User: The target is the MIP18 family-like domain-containing protein from Lactobacillaceae.

Its sequence is: MLREAAKLSKTETAVMTALADVIDPELGIDMVNLGLIYNVTVVDGHCDIAMTLTTMGCPLGNMLDDAITEAALSVDGVTECDIHLVWEPAWNMGMMTRYAKVALGIHE

The starting nanobody is: QVQLQESGGGLVQAGGSLRLSCAASGSIYSFSPAGWYRQAPGKEREQVAGITSGGTTKYADSVKGRFTISRDNDTVYLQMNSLKPEDTAVYYCAAGLKDEERPGLSRRYWGQGTQVTVSS

Folding the sequences together gives this model.
């Protein structure tokens, strides 16, 4: 999670909260706790979400894209949502929150 | 291009019921999330109900238990029961649609609004 690098606006925080309801069906953990959401910005109602997947070519990507879009567009002040699937930096287990690591039985 | 049209508004006595419908024109299949919003004179627009493509619903506290959102293929409904004068507002349908050329981009569309007036 790189959200510590910048303060989130009220609307950006609402989007992150909504994204925490999007569950990875294989792992049972939400996208935010898995560290899959790299950045969220909202400018003049335009929400840009930079995110990744645990492996390139993950078959769940299209399904998660729809769920992410629904979550973002449900937030007041968001009029459009643009999802950017990125592979840099590559996802790794260190990006998960402590909650997610405990839930999956992963030790630092 | 998506155009949303509301219907079912009107004048009703307090305690009565109305059913709003929102239909998409054209060849759309994926307007999600969909929702109903209202704006009373001098007030900010507020969401009263929302529904996802998977059927998950949410409601404003002020309408919970009285209003029910539902959907079928390309129509979204709002059943409004036990209406109160404070429910008087212009009601708007809103929904998201994916851009045809940019699959990562989705945009919210709004209807023109339908007036609901609840008399005491």
């Amino acid at each position: 999670m790189l959200r510590e690098a910048a303060k989130l606006s009220k609307t950006e925080t609402a989007v992150m909260t909504a994204l925490a309801d999007v569950i990875d069906p294989e792992l049972g953990i939400d996208m935010v706790n898995l560290g899959l959401i790299y950045n969220v910005t909202v400018v003049d109602g335009h929400c840009d979400i930079a995110m990744t997947l645990t492996t390139m070519g993950c078959p769940l990507g299209n399904m998660l894209d729809d769920a992410i879009t629904e979550a973002a567009l449900s937030v007041d002040g968001v009029t459009e949502c643009d999802i950017h699937l990125v592979w840099e930096p590559a996802w790794n287990m260190g990006m998960m929150t402590r909650y997610a690591k405990v839930a999956l039985g992963i030790h630092e | 291009q998506v155009q949303l049209q509301e219907s079912g508004g009107g004048l009703v006595q307090a305690g009565g019921s109305l059913r709003l419908s929102c239909a998409a024109s054209g060849s759309i299949y994926s307007f999600s999330p969909a929702g109903w919003y209202r704006q009373a004179p001098g007030k900010e627009r507020e969401q009263v109900a929302g529904i996802t493509s998977g059927g998950t619903t949410k409601y404003a506290d002020s309408v919970k238990g009285r209003f029910t959102i539902s959907r079928d293929n390309d129509t979204v409904y709002l059943q409004m029961n036990s209406l109160k004068p404070e429910d008087t507002a212009v009601y708007y349908c809103a929904a998201g649609l994916k851009d045809e050329e940019r699959p990562g981009l989705s945009r919210r569309y709004w209807g023109q609004g339908t007036q609901v007036t609840v008399s005491s």

Model: All structures and outcomes here are computed predictions, and none comes from a binding assay.

User: Round 1 makes p.Ser32Tyr in the binder's CDR1, numbering sequentially along the chain. What happens?

Model: It ranks lower than the starting design, which is kept. Ser32 hydrogen-bonds to and rests against Glu70 on a target helix, whereas the tyrosine variant cannot be placed reliably. A rigid aromatic ring may fit poorly here.

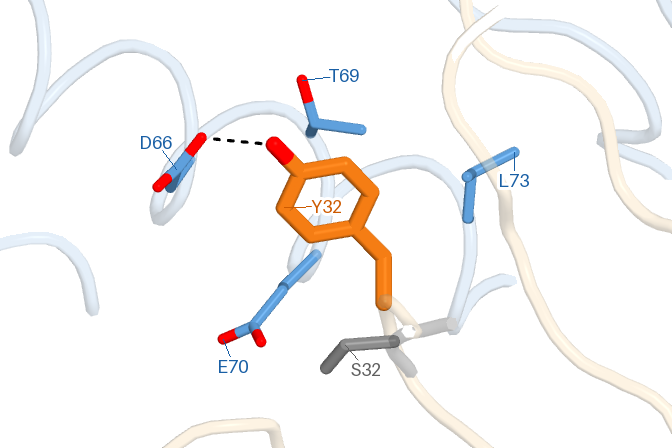
The p.Ser32Tyr site, with the old side chain gray, the new one orange, and target Asp66, Thr69, Glu70 and Leu73 blue. Here and below, any dashes link polar atoms that lie close in one sampled model; the text follows the consensus of the predictions, so the two can differ.

User: Round 2 spans all three CDRs with p.Pro33Met/p.Thr52Ser/p.Leu105Tyr/p.Ser106Ala. How does it fare?

Model: The modelled interface improves, and this becomes the best design so far. Tyr105 keeps leucine's contact with Asp82 on a target strand and adds packing and a hydrogen bond to neighbouring Glu80. Ala106 retains the backbone bond to target Cys81 and now touches Thr69. Met33 meets target Glu70 but loses proline's contact with Leu73, while position 52 still only grazes Glu70. Binder Lys98 loses its salt bridge to target Asp65. This round alone cannot single out a responsible change.

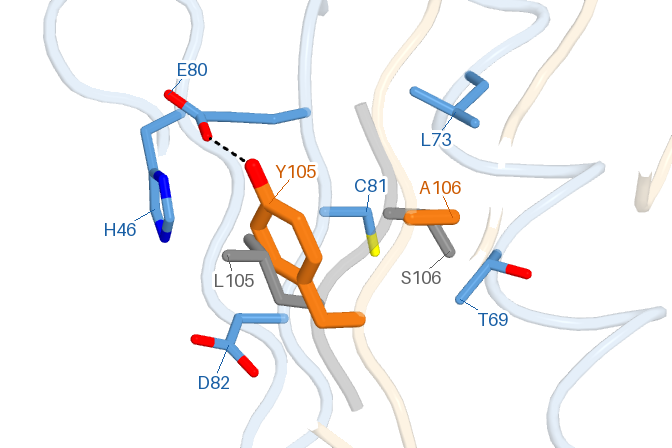
Changes p.Ser106Ala and p.Leu105Tyr beside target Thr69, Glu80, Cys81 and Asp82.

User: What about p.Ser53Lys/p.Gly104Met/p.Tyr105Asn/p.Ala106Phe, in CDR2 and CDR3, for round 3?

Model: It ranks far lower, with no dependable binding arrangement. Before the changes, Ser53 hydrogen-bonds to target Glu70, Tyr105 to Glu80, and the backbones of Gly104 and Ala106 pair with target Ile83 and Cys81. Added bulk may disturb that strand pairing.

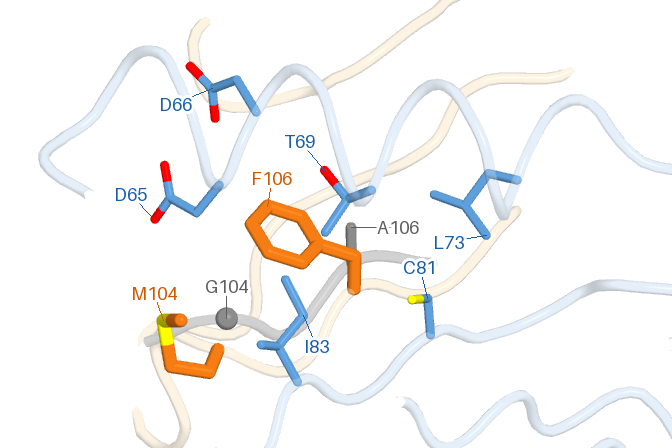
Changes p.Ala106Phe and p.Gly104Met with target Asp65, Thr69, Cys81 and Ile83.

User: Round 4 is p.Tyr105Lys alone. What is predicted?

Model: The change is predicted to be deleterious. Lysine forms a salt bridge with target Glu80 and still touches Asp82, but the ring's packing against Glu80 is gone. Complementary charge apparently does not make up for tyrosine's broad face and hydrogen bond.

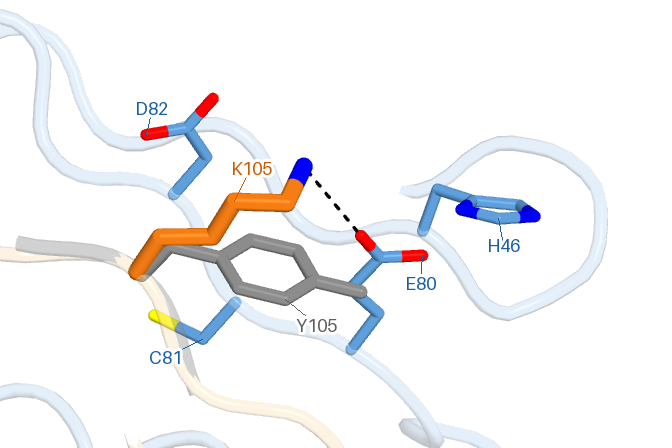
The p.Tyr105Lys site with target His46, Glu80, Cys81 and Asp82.

User: And lysine in CDR1, p.Met33Lys, in round 5?

Model: The modelled interface deteriorates sharply. Met33 lies against target Glu70, and the variant has no trustworthy placement. Although glutamate might attract lysine, hydrophobic target Leu73 is also nearby, so an uncharged chain may suit this spot better.

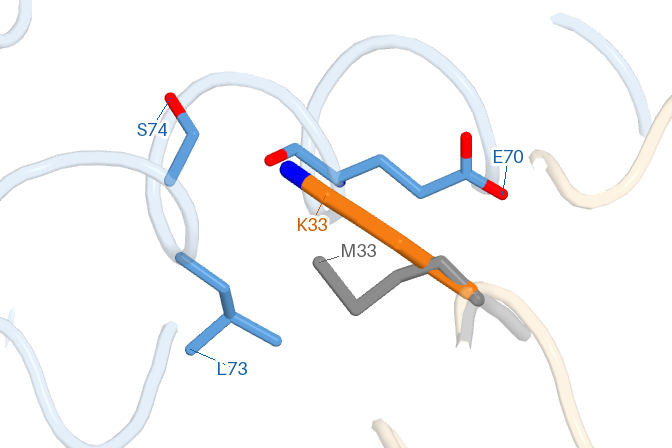
The p.Met33Lys variant overlaid on the earlier pose, beside target Glu70, Leu73 and Ser74.

User: Round 6 combines p.Ser32Thr/p.Gly96Ile/p.Arg107Ser/p.Arg108His across CDR1 and CDR3. Where does it rank?

Model: Far lower, and its contacts are too uncertain to describe. Ser32 and Gly96 only brush the target in the best design so far. However, Arg107 forms a salt bridge with target Glu80, and Arg108 hydrogen-bonds to the backbones of target Leu73 and Thr79. Losing the arginines is a plausible cause, though neither is isolated.

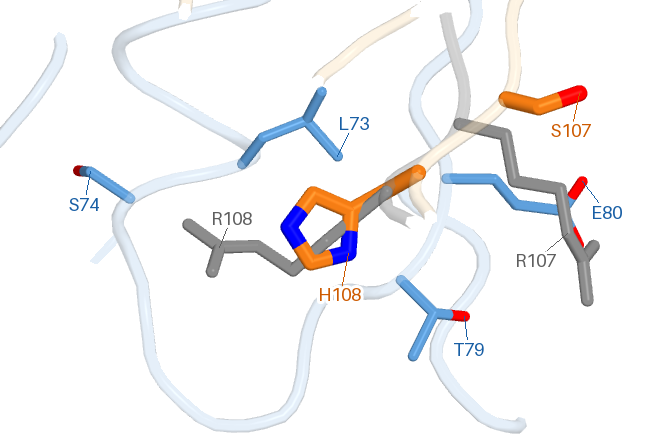
Changes p.Arg108His and p.Arg107Ser overlaid on the earlier pose, with target Leu73, Thr79 and Glu80.

User: Round 7 restores a starting residue with p.Tyr105Leu. What follows?

Model: It is predicted to impair binding severely. Leucine keeps contact with target Asp82 but offers Glu80 neither packing nor a hydrogen bond. This isolates one change from round 2 and indicates that tyrosine matters in this design, probably because it spans both acidic residues.

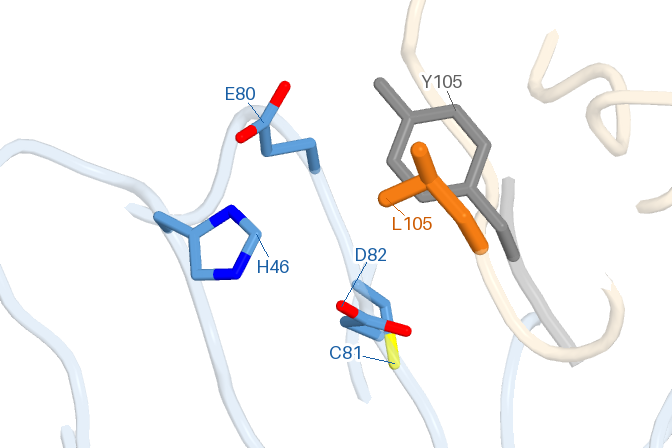
The p.Tyr105Leu site with target His46, Glu80, Cys81 and Asp82.

User: How does the adjacent p.Gly104Ile do in round 8?

Model: It ranks far lower. Gly104 pairs its backbone with that of target Ile83, and with isoleucine no reliable complex emerges. A branched side chain may crowd this region or restrict a loop shape that glycine allows.

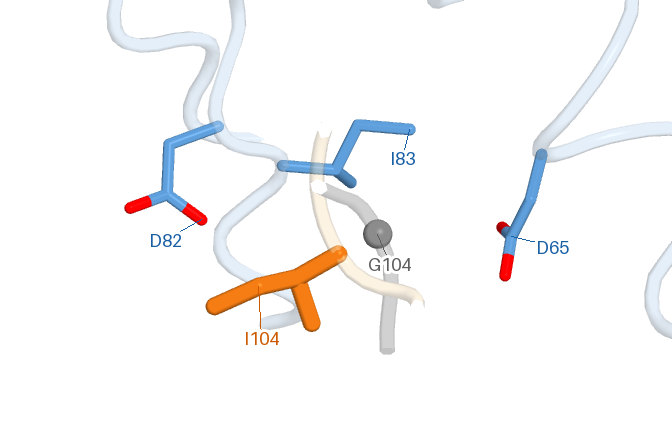
The p.Gly104Ile variant overlaid on the earlier pose, near target Asp65, Asp82 and Ile83.

User: Round 9 brings p.Ser32Phe/p.Met33His/p.Gly104Asn/p.Arg107Tyr. What is the result?

Model: The set is predicted to be strongly deleterious, leaving the binder's placement uncertain. Besides the marginal Ser32, it replaces the binder residues that touch target Glu70, pair with Ile83 and form a salt bridge with Glu80. Tyrosine cannot supply arginine's charge, but any of the changes could contribute.

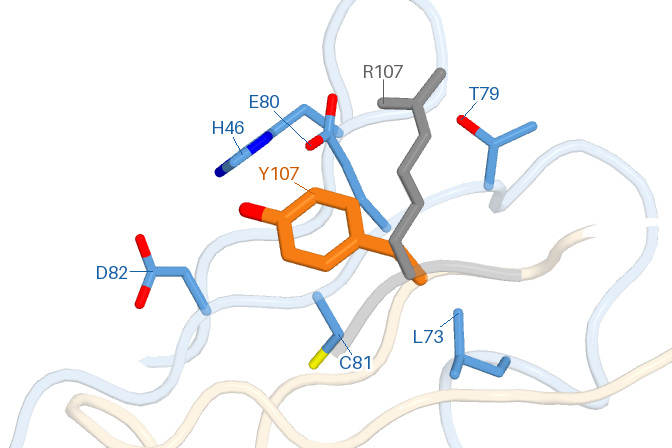
Change p.Arg107Tyr overlaid on the earlier pose, with target His46, Thr79, Glu80 and Asp82.

User: And p.Ser52His/p.Ser53Arg/p.Tyr105Ile/p.Ala106Pro in round 10?

Model: It ranks far lower, so the round 2 design stays. No convincing complex is predicted. Proline lacks the amide hydrogen used in strand pairing, which could break the link from position 106 to target Cys81. The side chains of Tyr105 and Ser53, partners of target Glu80 and Glu70, also disappear, while Ser52 has little contact to lose.

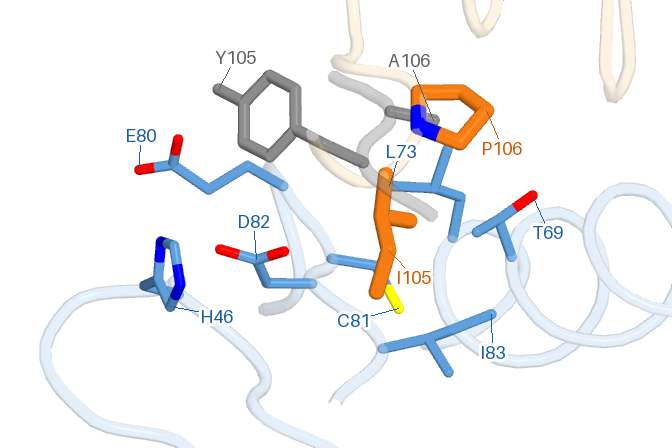
Changes p.Tyr105Ile and p.Ala106Pro overlaid on the earlier pose, with target Thr69, Glu80, Cys81 and Asp82.

User: Round 11 is p.Ser32Leu. How does it compare?

Model: It is predicted to improve binding greatly and becomes the best design so far. Where serine only skims target Glu70, leucine settles against Asp66, a helical turn away. Even acidic residues offer carbon atoms to pack against, and leucine probably fills space that serine leaves empty, with a shape that fits better than tyrosine's ring.

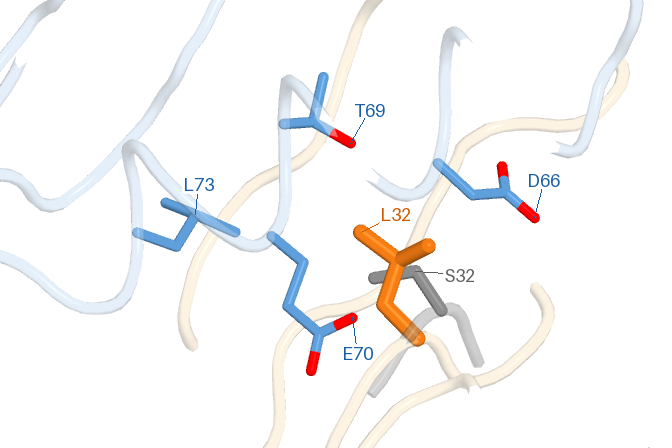
The p.Ser32Leu site with target Asp66, Thr69, Glu70 and Leu73.

User: What does p.Leu32Lys/p.Met33Arg/p.Gly104Arg/p.Arg108Tyr do in round 12?

Model: The modelled interface deteriorates badly, with no credible docking position. In the best design so far, Leu32 and Met33 cover target Asp66, Glu70 and Leu73, while Gly104 and Arg108 pair with target Ile83 and Thr79. Extra positive charge seems unable to compensate for disturbing this fit, even on an acidic surface.

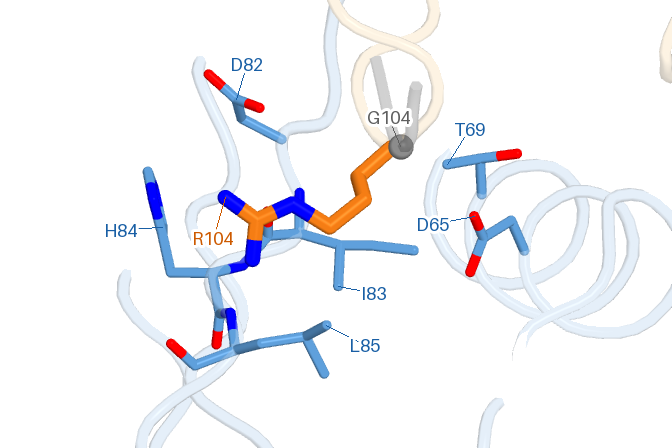
Change p.Gly104Arg overlaid on the earlier pose, with target Asp65, Asp82, Ile83 and Leu85.

User: Round 13 reverses a CDR3 charge with p.Glu100Arg. What is the effect?

Model: It is predicted to be neutral and is not carried forward. Neither side chain makes a lasting target contact, which probably explains why the charge matters little. Binder Arg108 loses its packing against target Thr79 without evident cost.

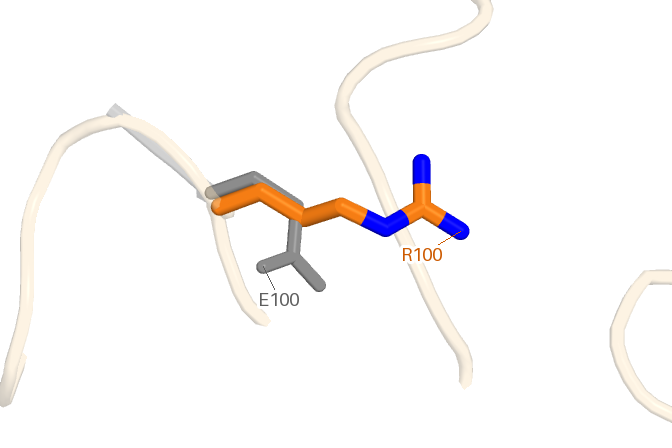
The p.Glu100Arg site, with no target residue near enough to draw.

User: How about p.Gly104His/p.Arg108Val in round 14?

Model: The pair ranks far lower. The binder shifts, the backbone bonds to target Ile83 and Thr79 vanish, and neither new residue finds a stable partner. Binder Lys98 and Ala106 also lose their packing against target Asp66 and Thr69. The replaced residues may hold the ends of the paired CDR3 segment in place.

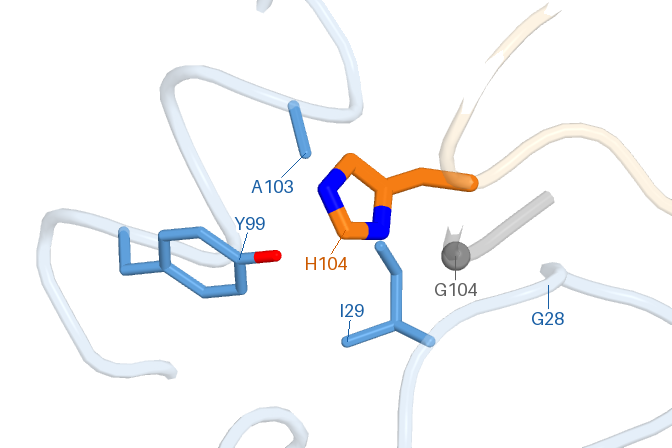
Change p.Gly104His, with the old binder overlaid on the new pose, near target Gly28, Ile29, Tyr99 and Ala103.

User: Round 15 pairs p.Leu32Lys/p.Gly104Leu. What comes of it?

Model: Together they are predicted to impair binding. Lys32 keeps the packing against target Asp66 and adds a salt bridge. Leu104 preserves the backbone bond to target Ile83 and nestles against Asp65, Ile83 and Leu85. Binder Lys98 trades packing against target Asp66 for a salt bridge with Asp65. These richer contacts do not explain the decline.

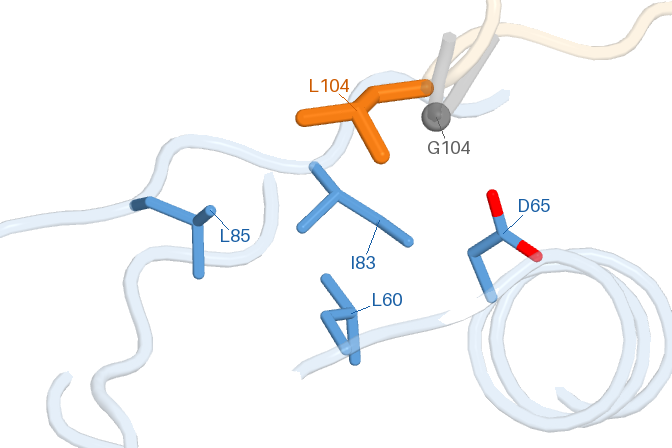
The p.Gly104Leu site with target Leu60, Asp65, Ile83 and Leu85.

User: What is predicted for p.Met33Asn in round 16?

Model: It ranks lower, so methionine stays. Asn33 still touches target Glu70 and gains a backbone hydrogen bond to it, but loses contact with Leu73. As with lysine here, the result suggests a preference for a nonpolar side chain.

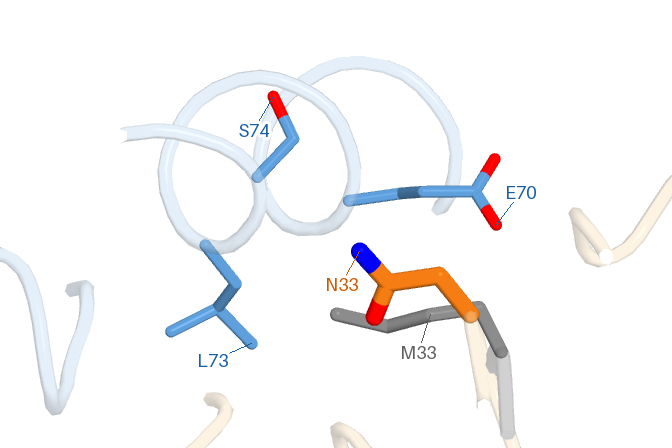
The p.Met33Asn site with target Glu70, Leu73 and Ser74.

User: Round 17 makes p.Ser30Arg/p.Ser53His in CDR1 and CDR2. How does it fare?

Model: It ranks higher and becomes the best design so far. Ser30 has no consistent partner, whereas Arg30 forms a salt bridge with target Asp66. His53 preserves serine's hydrogen bonds to target Glu70 and adds packing against Asp66, Ala67 and Glu70. Binder Lys98 leaves target Asp66 for a salt bridge with Asp65, which also gains a hydrogen bond from the binder's Gly104 backbone. Either change, or both, could account for the gain.

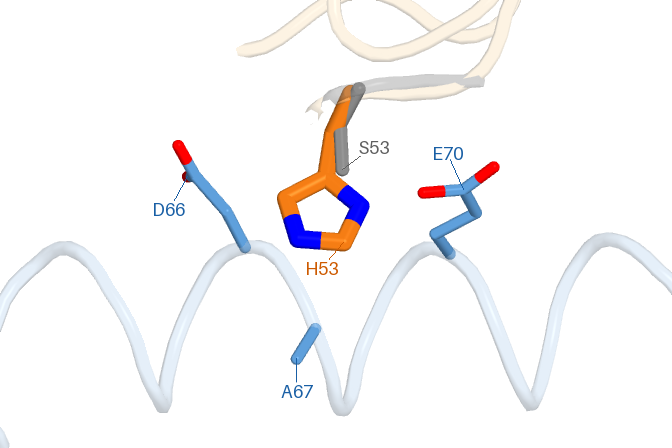
The p.Ser53His site with target Asp66, Ala67 and Glu70.

User: Which design is best overall?

Model: The round 17 design, which ranks far higher than the start and has a confidently predicted interface. It carries p.Ser30Arg/p.Ser32Leu/p.Pro33Met/p.Thr52Ser/p.Ser53His/p.Leu105Tyr/p.Ser106Ala.

Its sequence is: QVQLQESGGGLVQAGGSLRLSCAASGSIYRFLMAGWYRQAPGKEREQVAGISHGGTTKYADSVKGRFTISRDNDTVYLQMNSLKPEDTAVYYCAAGLKDEERPGYARRYWGQGTQVTVSS

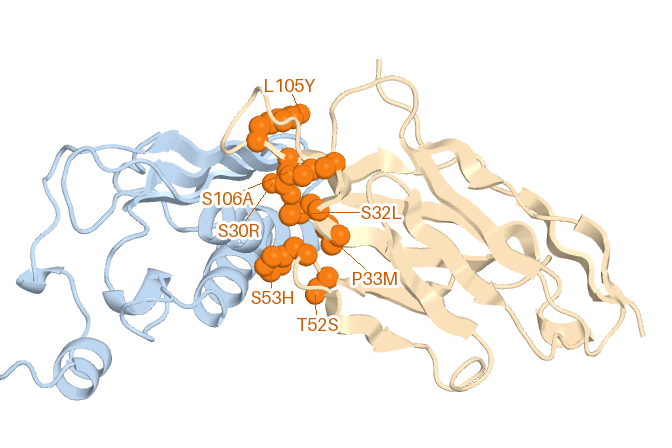
The whole final complex, with the target pale blue, the binder pale orange and side chains that differ from the start as orange spheres.

User: What does this target want from a binder?

Model: Along the target's strand, the predictions favor backbone pairing through binder Gly104, Ala106 and Arg108, with the hydrogen-bonding aromatic Tyr105 spanning target Glu80 and Asp82. Binder Arg107 and Arg102 meet those same acids. Against the target's helix, they favor flexible nonpolar side chains, Leu32 and Met33, and a hydrogen-bonding residue at binder position 53. Binder Arg30 and Lys98 supply positive charge for target Asp66 and Asp65. Support is most direct for Leu32, Met33, Gly104 and Tyr105, while Arg30 and His53 are assessed only together.

The predictions argue against replacing binder Gly104, or placing tyrosine at 32, lysine or asparagine at 33, or leucine or lysine at 105. Phenylalanine or proline at 106 and loss of Arg107 or Arg108 also look unfavorable, though only in combinations. Positive charge appears useful where it reaches an acidic partner while leaving the packing and backbone pairing intact.